Arsenate reductase is an enzyme that reduces arsenate to arsenite. The site considered here was a charged helix, the loop and strand that follow it, and a patch near the C-terminus.

Target sequence: MKVYGLRACDTCRKAIRALAEAGHDPVLVDVRETPLDDATRARFLDAFGERLLNTRSTTWRGLPEAERARPPGEILADHPAAMKRPVIETGTGALHLGWDAGVRSALL

Starting antibody Fv: VH: QVQLQESGAGLVKPSETLSLTCGVAGGSINGRLYSWIRQPPGKGLEWIGEIIVGVFTDYNPSLKSRVTISVDTSKSQFSLKLSSVTAADTAVYYCARFGYDVPTRTRSSYWGQGTLVTVSS VL: DIQMTQSPSILSASVGDRVTITCRASQSVGNELAWYQQKPGKAPTLVIYDATNLKSGVPSRFSGTESGTEFTLTISSLQPDDFATYYCQQYFSLPATFGQGTKLEIK

Predicted structure:
Amino acid sequence: MKVYGLRACDTCRKAIRALAEAGHDPVLVDVRETPLDDATRARFLDAFGERLLNTRSTTWRGLPEAERARPPGEILADHPAAMKRPVIETGTGALHLGWDAGVRSALL
Amino acid sequence: QVQLQESGAGLVKPSETLSLTCGVAGGSINGRLYSWIRQPPGKGLEWIGEIIVGVFTDYNPSLKSRVTISVDTSKSQFSLKLSSVTAADTAVYYCARFGYDVPTRTRSSYWGQGTLVTVSS
Amino acid sequence: DIQMTQSPSILSASVGDRVTITCRASQSVGNELAWYQQKPGKAPTLVIYDATNLKSGVPSRFSGTESGTEFTLTISSLQPDDFATYYCQQYFSLPATFGQGTKLEIK
């Protein structure tokens, strides 16, 4: 099970801790250290669309208005920290966004 | 069943390093959550830190400058080192594993028997 | 860090009494709270998890409640085996802090 996010992200750490307790053997993919390739970014955008953008992040709010108007895939290629996190990929390839009650119910 | 057992020296001199090992039997050590917890004689429990094997190591901020938790997966062991000890570090030290069984939605905790470490001052 | 405040520190009671131990978190921990029982010279054992769920094998006289940041452990009819020290622990955020403990003594 892969958890895509940032090493310092509290939500990512909480998700990994819960998944480890549940015996899912989670691994962290830090998207600053290991940027998403184009195929992976496309899969995430296909699954989540604009929900994949964290418009409340400091990274997003720091972008010029013209930059925010770009296609989401281009924004995330240039600004990985604007991605909502975590994105959780199961061994079967199923994708989940965030760590809300719905995601916890599905994975725990 | 998962079984845990602490081992190490029961007496440590002030300013030296406390070193303990937890042996894990009855399952894979990888991708699991293991913790160190201590209890000074007659006092409460204190969470020292935890390791998610291969992913994260996290420490109590009050101890972070002095503590290291590590793992040797080939021996199914994880370890605690606490440097620069004082009499305040005299405690029973426990290793533990926490789990959650998804089908039954139940939590488990497996604790070692505990080992007293005395810091002579 | 989330502080966990238990009360009372010491509780004297008789067999058959109903007793309640309270644990208050300094901020929200959701339901991510456990209660442990510890007897002298022994490791803690899990009694309640996720605030209200009884661990398998624990007698039904034990129950847990949650209201906001206040959590309780109740023993409806105290038995001789229940005299021990009880700890709450939150695992919502790290450090996974414990309450200071409640020693339940025979009166």

All structures and binding outcomes below were computed, and none was measured. H: and L: mark the antibody's heavy and light chains, while unprefixed residues belong to the target. Numbering is sequential along each chain.

In the starting model, CDR-H2 lay against Arg13, Ile16 and Arg17, CDR-H3 met Glu21, Ala22 and Leu108, and the light chain reached Lys14 and Arg17. Each variant was built on and compared with the working design, meaning the best one up to that point.

## H:Val55 to tryptophan

Tryptophan in place of H:Val55 likely disfavored complex formation and was dropped. This CDR-H2 valine had rested against Ile16, with its backbone hydrogen-bonded to Arg7. The variant could not be placed reliably on the target, perhaps because the indole was too bulky.

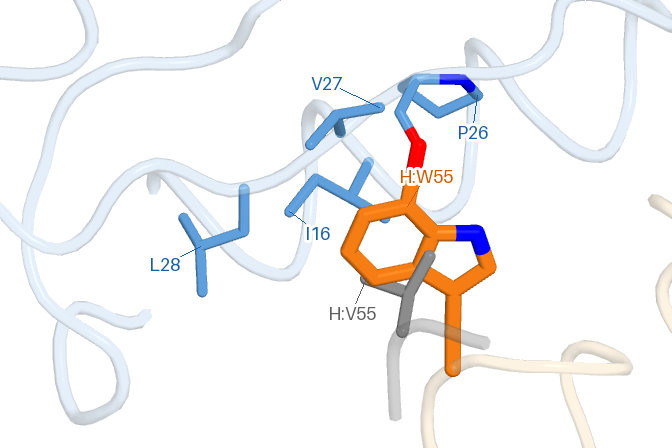
Tryptophan in place of H:Val55 near Ile16 and Leu28, with the old side chain gray, the new one orange and target residues blue. Dashes in these pictures mark polar contacts in a single prediction; only those that persist from model to model count as bonds in the text.

## H:Tyr100 to lysine

With lysine in place of H:Tyr100, the predicted interface was neither stronger nor weaker, so tyrosine stayed. This CDR-H3 position kept its backbone hydrogen bond with Glu21 but lost its packing against Glu21, Ala22 and Leu108, and H:Val102 also parted from Leu108. The contacts did not explain why those losses were tolerated.

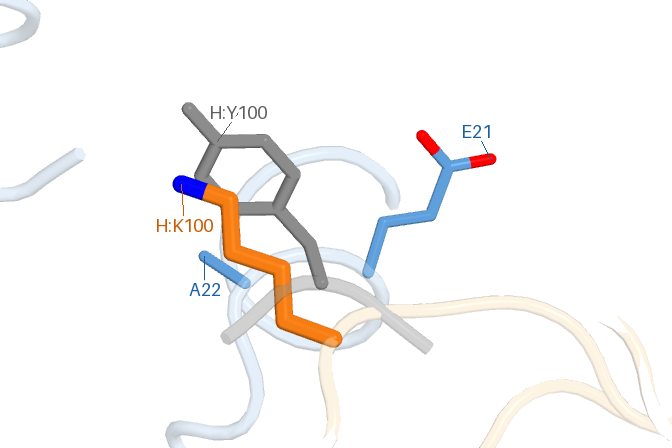
Lysine in place of H:Tyr100 near Glu21 and Ala22, with the old binder overlaid on the new pose.

## L:Ala96 to arginine

Arginine in place of L:Ala96 gave a predicted gain of affinity and was kept. The CDR-L3 alanine had only grazed Arg17, whereas arginine reached Glu21 and formed a salt bridge. That polar contact apparently outweighed having another positive charge near Arg17.

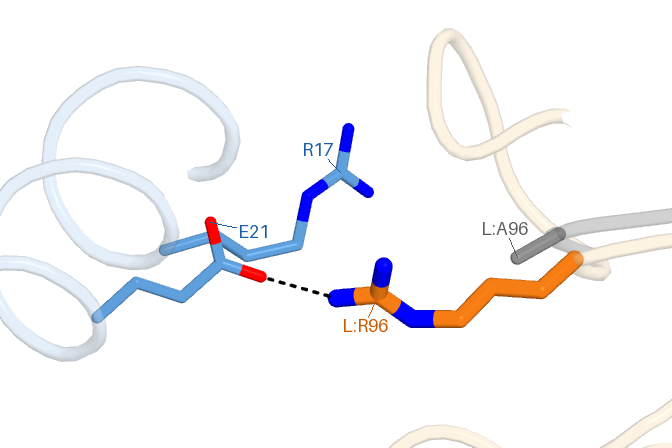
Arginine in place of L:Ala96, with Arg17 and Glu21.

## H:Arg107 to isoleucine

Isoleucine in place of H:Arg107 likely disfavored complex formation strongly and was discarded. The CDR-H3 arginine had made a salt bridge with Glu21, which a short hydrocarbon side chain cannot replace. No dependable binding geometry emerged.

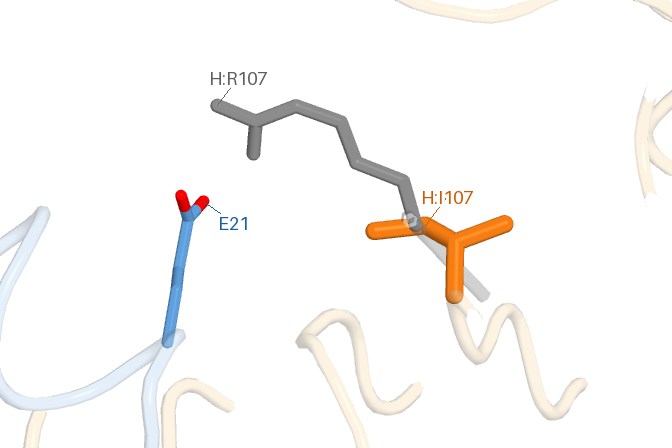
Isoleucine in place of H:Arg107 near Glu21, with the variant overlaid on the earlier pose.

## H:Asn30 to threonine, H:Gly99 to alanine

With threonine in place of H:Asn30 and alanine in place of H:Gly99, the modelled interface became stronger, and both were carried forward. Before and after, the CDR-H1 position only brushed Asp25 and the CDR-H3 position only brushed Glu21. Elsewhere, H:Arg105 gained a hydrogen bond to the backbone of Ser105. The less flexible residues may have steadied their loops, but neither was tested alone.

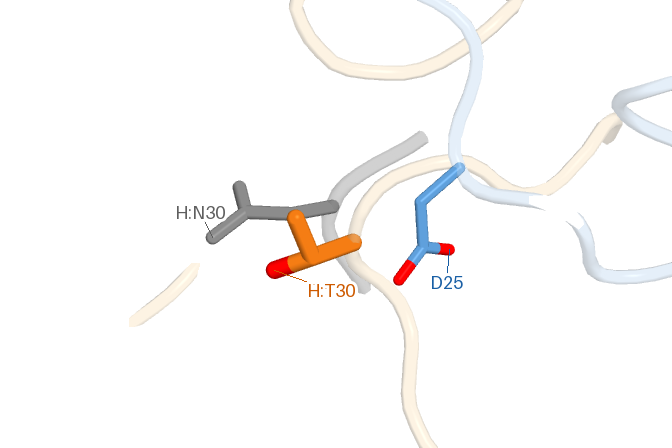
Threonine in place of H:Asn30, beside Asp25.

## L:Tyr91 to tryptophan

Tryptophan in place of L:Tyr91 brought a large predicted loss of affinity, so tyrosine remained. It had made only marginal contact with Lys14 and Arg17 from CDR-L3, yet the variant had no trustworthy placement. Possibly the larger ring disturbed neighboring loops.

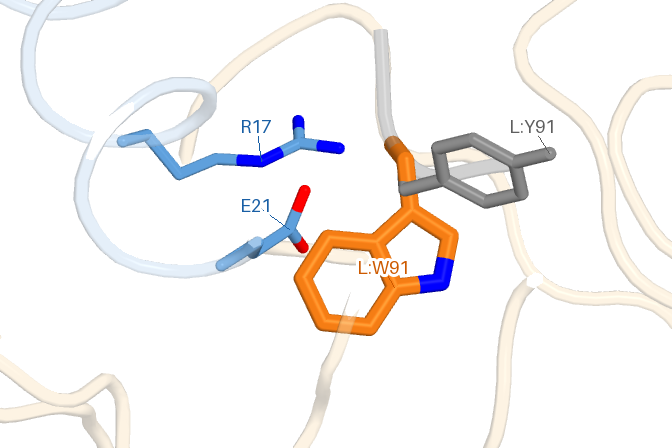
Tryptophan in place of L:Tyr91, with Arg17 and Glu21.

## H:Arg32 to glutamine, L:Glu32 to tryptophan

Glutamine in place of H:Arg32, together with tryptophan in place of L:Glu32, likely made complex formation much less favorable, and neither was kept. In CDR-H1, the arginine had packed against Gly23 and paired with Asp25. In CDR-L1, the glutamate had paired with Lys14. Removing these complementary charges may explain why the modelled complex became uncertain, though their effects could not be separated.

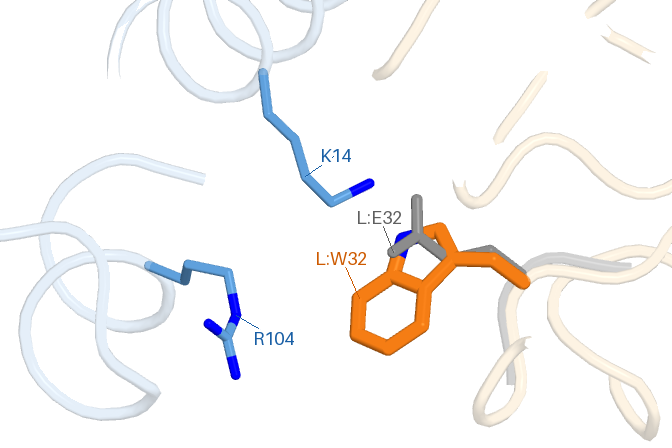
Tryptophan in place of L:Glu32 near Lys14 and Arg104, with the variant overlaid on the earlier pose.

## H:Phe98 to leucine

With leucine in place of H:Phe98, the predicted interface became far weaker, and the substitution was dropped. Phenylalanine had scarcely touched Glu21, so direct contacts did not explain why the variant lacked a reliable pose. The ring may have supported the shape of CDR-H3.

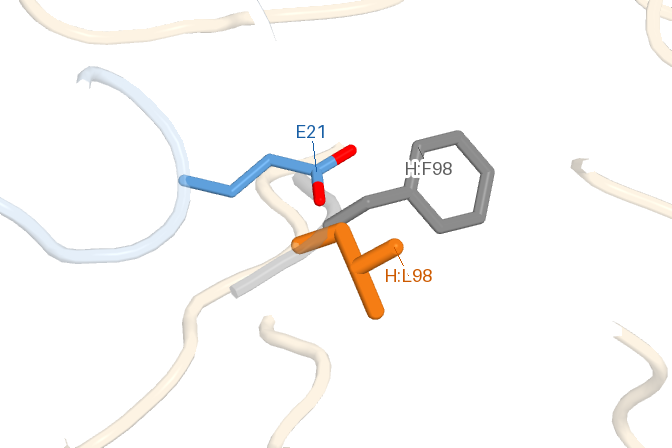
Leucine in place of H:Phe98, near Glu21.

## H:Tyr100 to arginine

For arginine in place of H:Tyr100, the prediction was a loss of affinity, and tyrosine stayed. The backbone bond with Glu21 survived, but packing against Glu21, Ala22 and Leu108 disappeared, while H:Val102 picked up Ala22. Lysine had shed the same packing without penalty in the starting design, so the ring's value may have depended on the surrounding sequence.

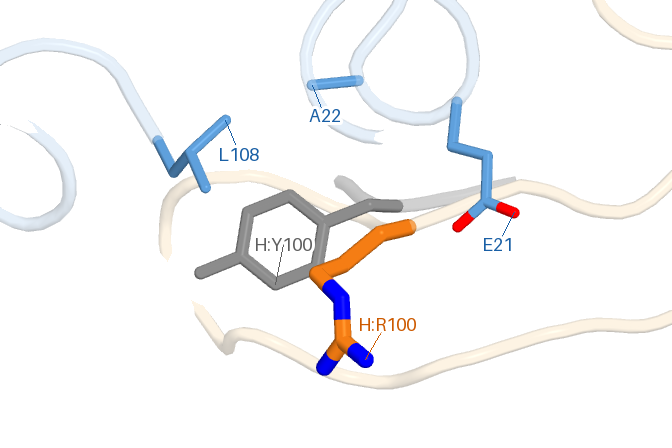
Arginine in place of H:Tyr100, with Glu21, Ala22 and Leu108.

## H:Ser28 to lysine

Lysine in place of H:Ser28 likely favored complex formation and joined the working design. The CDR-H1 serine had no consistent target contact. Lysine, longer and positively charged, formed a salt bridge with Asp25 alongside H:Arg32, which plausibly explained the gain.

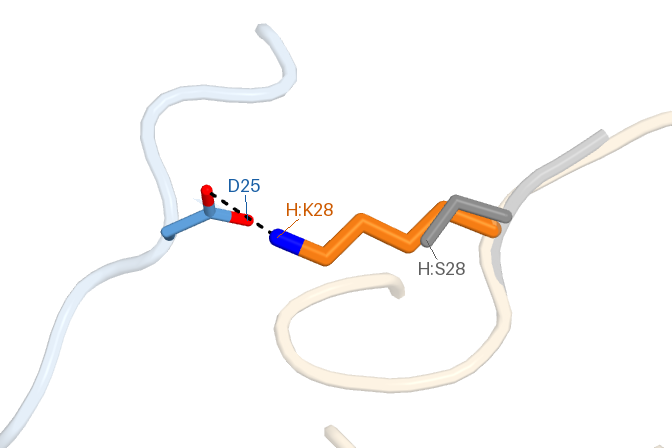
Lysine in place of H:Ser28, beside Asp25.

## L:Arg96 to asparagine

With asparagine in place of L:Arg96, the computed interface was about as strong as before, so arginine was retained. Asparagine gave up the Glu21 salt bridge but replaced the like-charge encounter with Arg17 by a hydrogen bond. H:Glu50 also regained packing and a salt bridge with Arg17. These changes seemed to cancel.

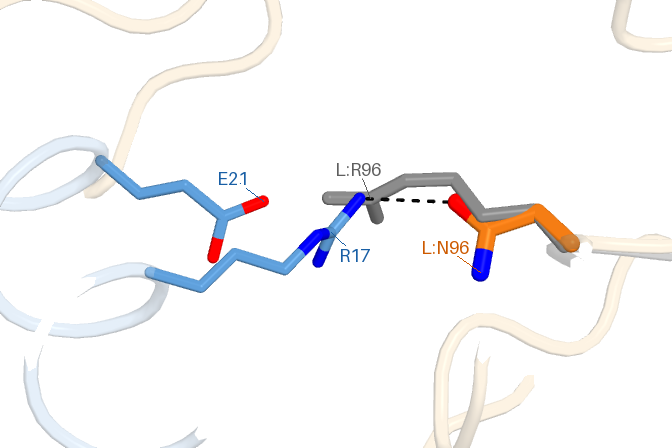
Asparagine in place of L:Arg96, with Arg17 and Glu21.

## H:Tyr100 to methionine

Methionine in place of H:Tyr100 produced a predicted loss of affinity and was set aside. It preserved the backbone bond with Glu21 and contact with Leu108, but no longer packed against Glu21 or Ala22. Although H:Val102 reached Ala22, a flexible hydrophobic chain apparently could not stand in for the ring in this background.

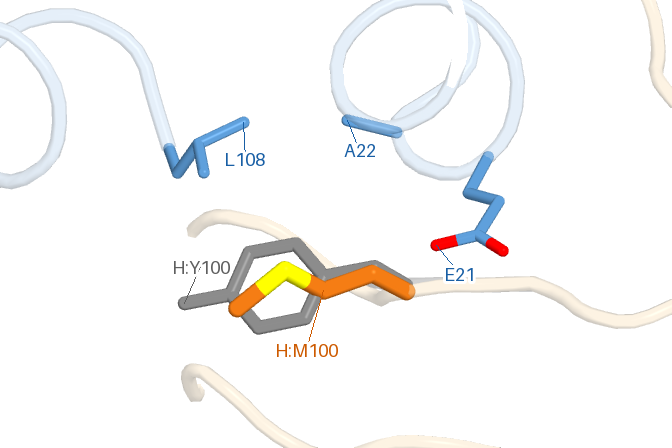
Methionine in place of H:Tyr100, with Glu21, Ala22 and Leu108.

## H:Phe56 to valine

Valine in place of H:Phe56 likely disfavored complex formation by a wide margin and was rejected. The CDR-H2 ring had spanned Arg13, Ile16 and Leu28, whereas valine fell short of Leu28. H:Ile52 also lost its packing against Arg17, though H:Glu50 gained a salt bridge there. Reduced nonpolar coverage was a plausible cause.

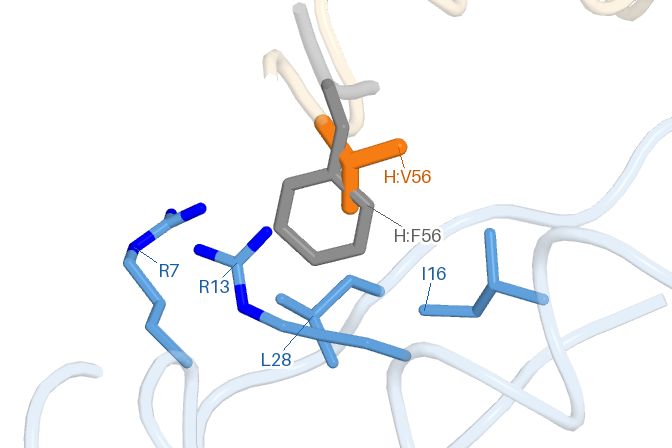
Valine in place of H:Phe56, with Arg7, Arg13, Ile16 and Leu28.

## H:Tyr100 to arginine, revisited

With arginine in place of H:Tyr100, now in a design carrying H:Lys28, the predicted interface became far weaker, and tyrosine again stayed. As before, the backbone bond persisted, the ring's packing vanished and H:Val102 met Ala22. These contacts did not account for the larger penalty.

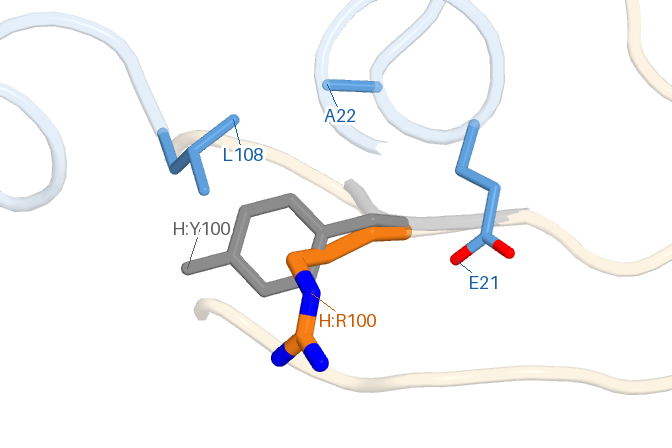
Arginine in place of H:Tyr100, shown with Glu21, Ala22 and Leu108.

## H:Ile52 to valine

Valine in place of H:Ile52 yielded a predicted gain of affinity and was adopted. The smaller CDR-H2 residue held Ile16 and Arg17 but released Ala20. Arg17 gained a salt bridge with H:Glu50 and packing from H:Phe56, and the H:Thr57 backbone hydrogen-bonded to Arg13. Meanwhile, packing was lost between H:Phe56 and Leu28, H:Tyr100 and Glu21, and L:Phe92 and Lys14. Trimming the side chain may have let the loop settle better against the helix.

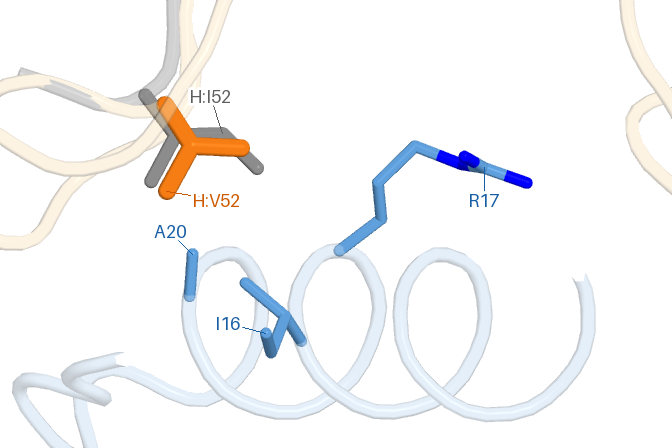
Valine in place of H:Ile52, with Ile16, Arg17 and Ala20.

## L:Phe92 to tryptophan

Tryptophan in place of L:Phe92 likely left complex formation about unchanged, so phenylalanine remained. Both residues hydrogen-bonded to Lys14 through the CDR-L3 backbone, a contact that presumably depended little on which ring was attached.

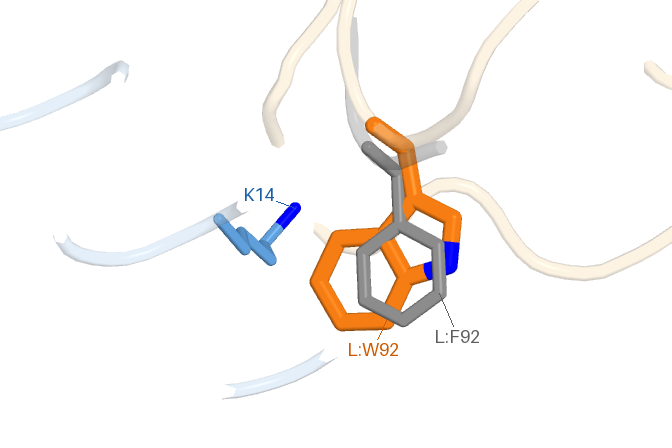
Tryptophan in place of L:Phe92, beside Lys14.

## What the predictions favored

The best design combined H:Lys28, H:Thr30, H:Val52, H:Ala99 and L:Arg96. Its interface was confidently modelled, and its predicted binding was far better than that of the start.

Final sequence: VH: QVQLQESGAGLVKPSETLSLTCGVAGGKITGRLYSWIRQPPGKGLEWIGEIVVGVFTDYNPSLKSRVTISVDTSKSQFSLKLSSVTAADTAVYYCARFAYDVPTRTRSSYWGQGTLVTVSS VL: DIQMTQSPSILSASVGDRVTITCRASQSVGNELAWYQQKPGKAPTLVIYDATNLKSGVPSRFSGTESGTEFTLTISSLQPDDFATYYCQQYFSLPRTFGQGTKLEIK

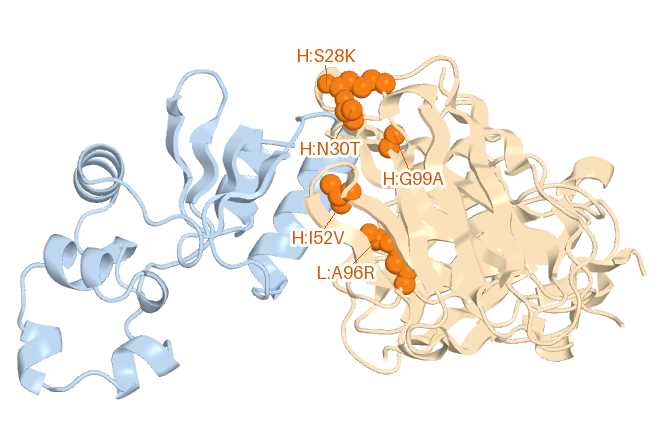
The whole final complex, with the target pale blue, the binder pale orange and side chains that differ from the start as orange spheres.

The predictions favored a binder that matched the site's charges. Positive H:Lys28 and H:Arg32 faced Asp25, and H:Arg107 faced Glu21. Acidic H:Glu50 and H:Asp58 met the Arg13 and Arg17 patch, while L:Glu32 met Lys14. At L:96, a polar residue able to reach the helix was preferred, with arginine and asparagine about equal.

For packing, the models favored compact valines at H:52 and H:55 against Ile16, phenylalanine at H:56 across the helix, and, in the improved designs, tyrosine at H:100 over Ala22 and Leu108. H:Thr30 and H:Ala99 were supported only as a pair. The changes to avoid were removing charged partners without a replacement contact, putting tryptophan at H:55 or L:91, and replacing the rings at H:56 or H:98 with smaller aliphatic side chains, even though H:Phe98 hardly met the target.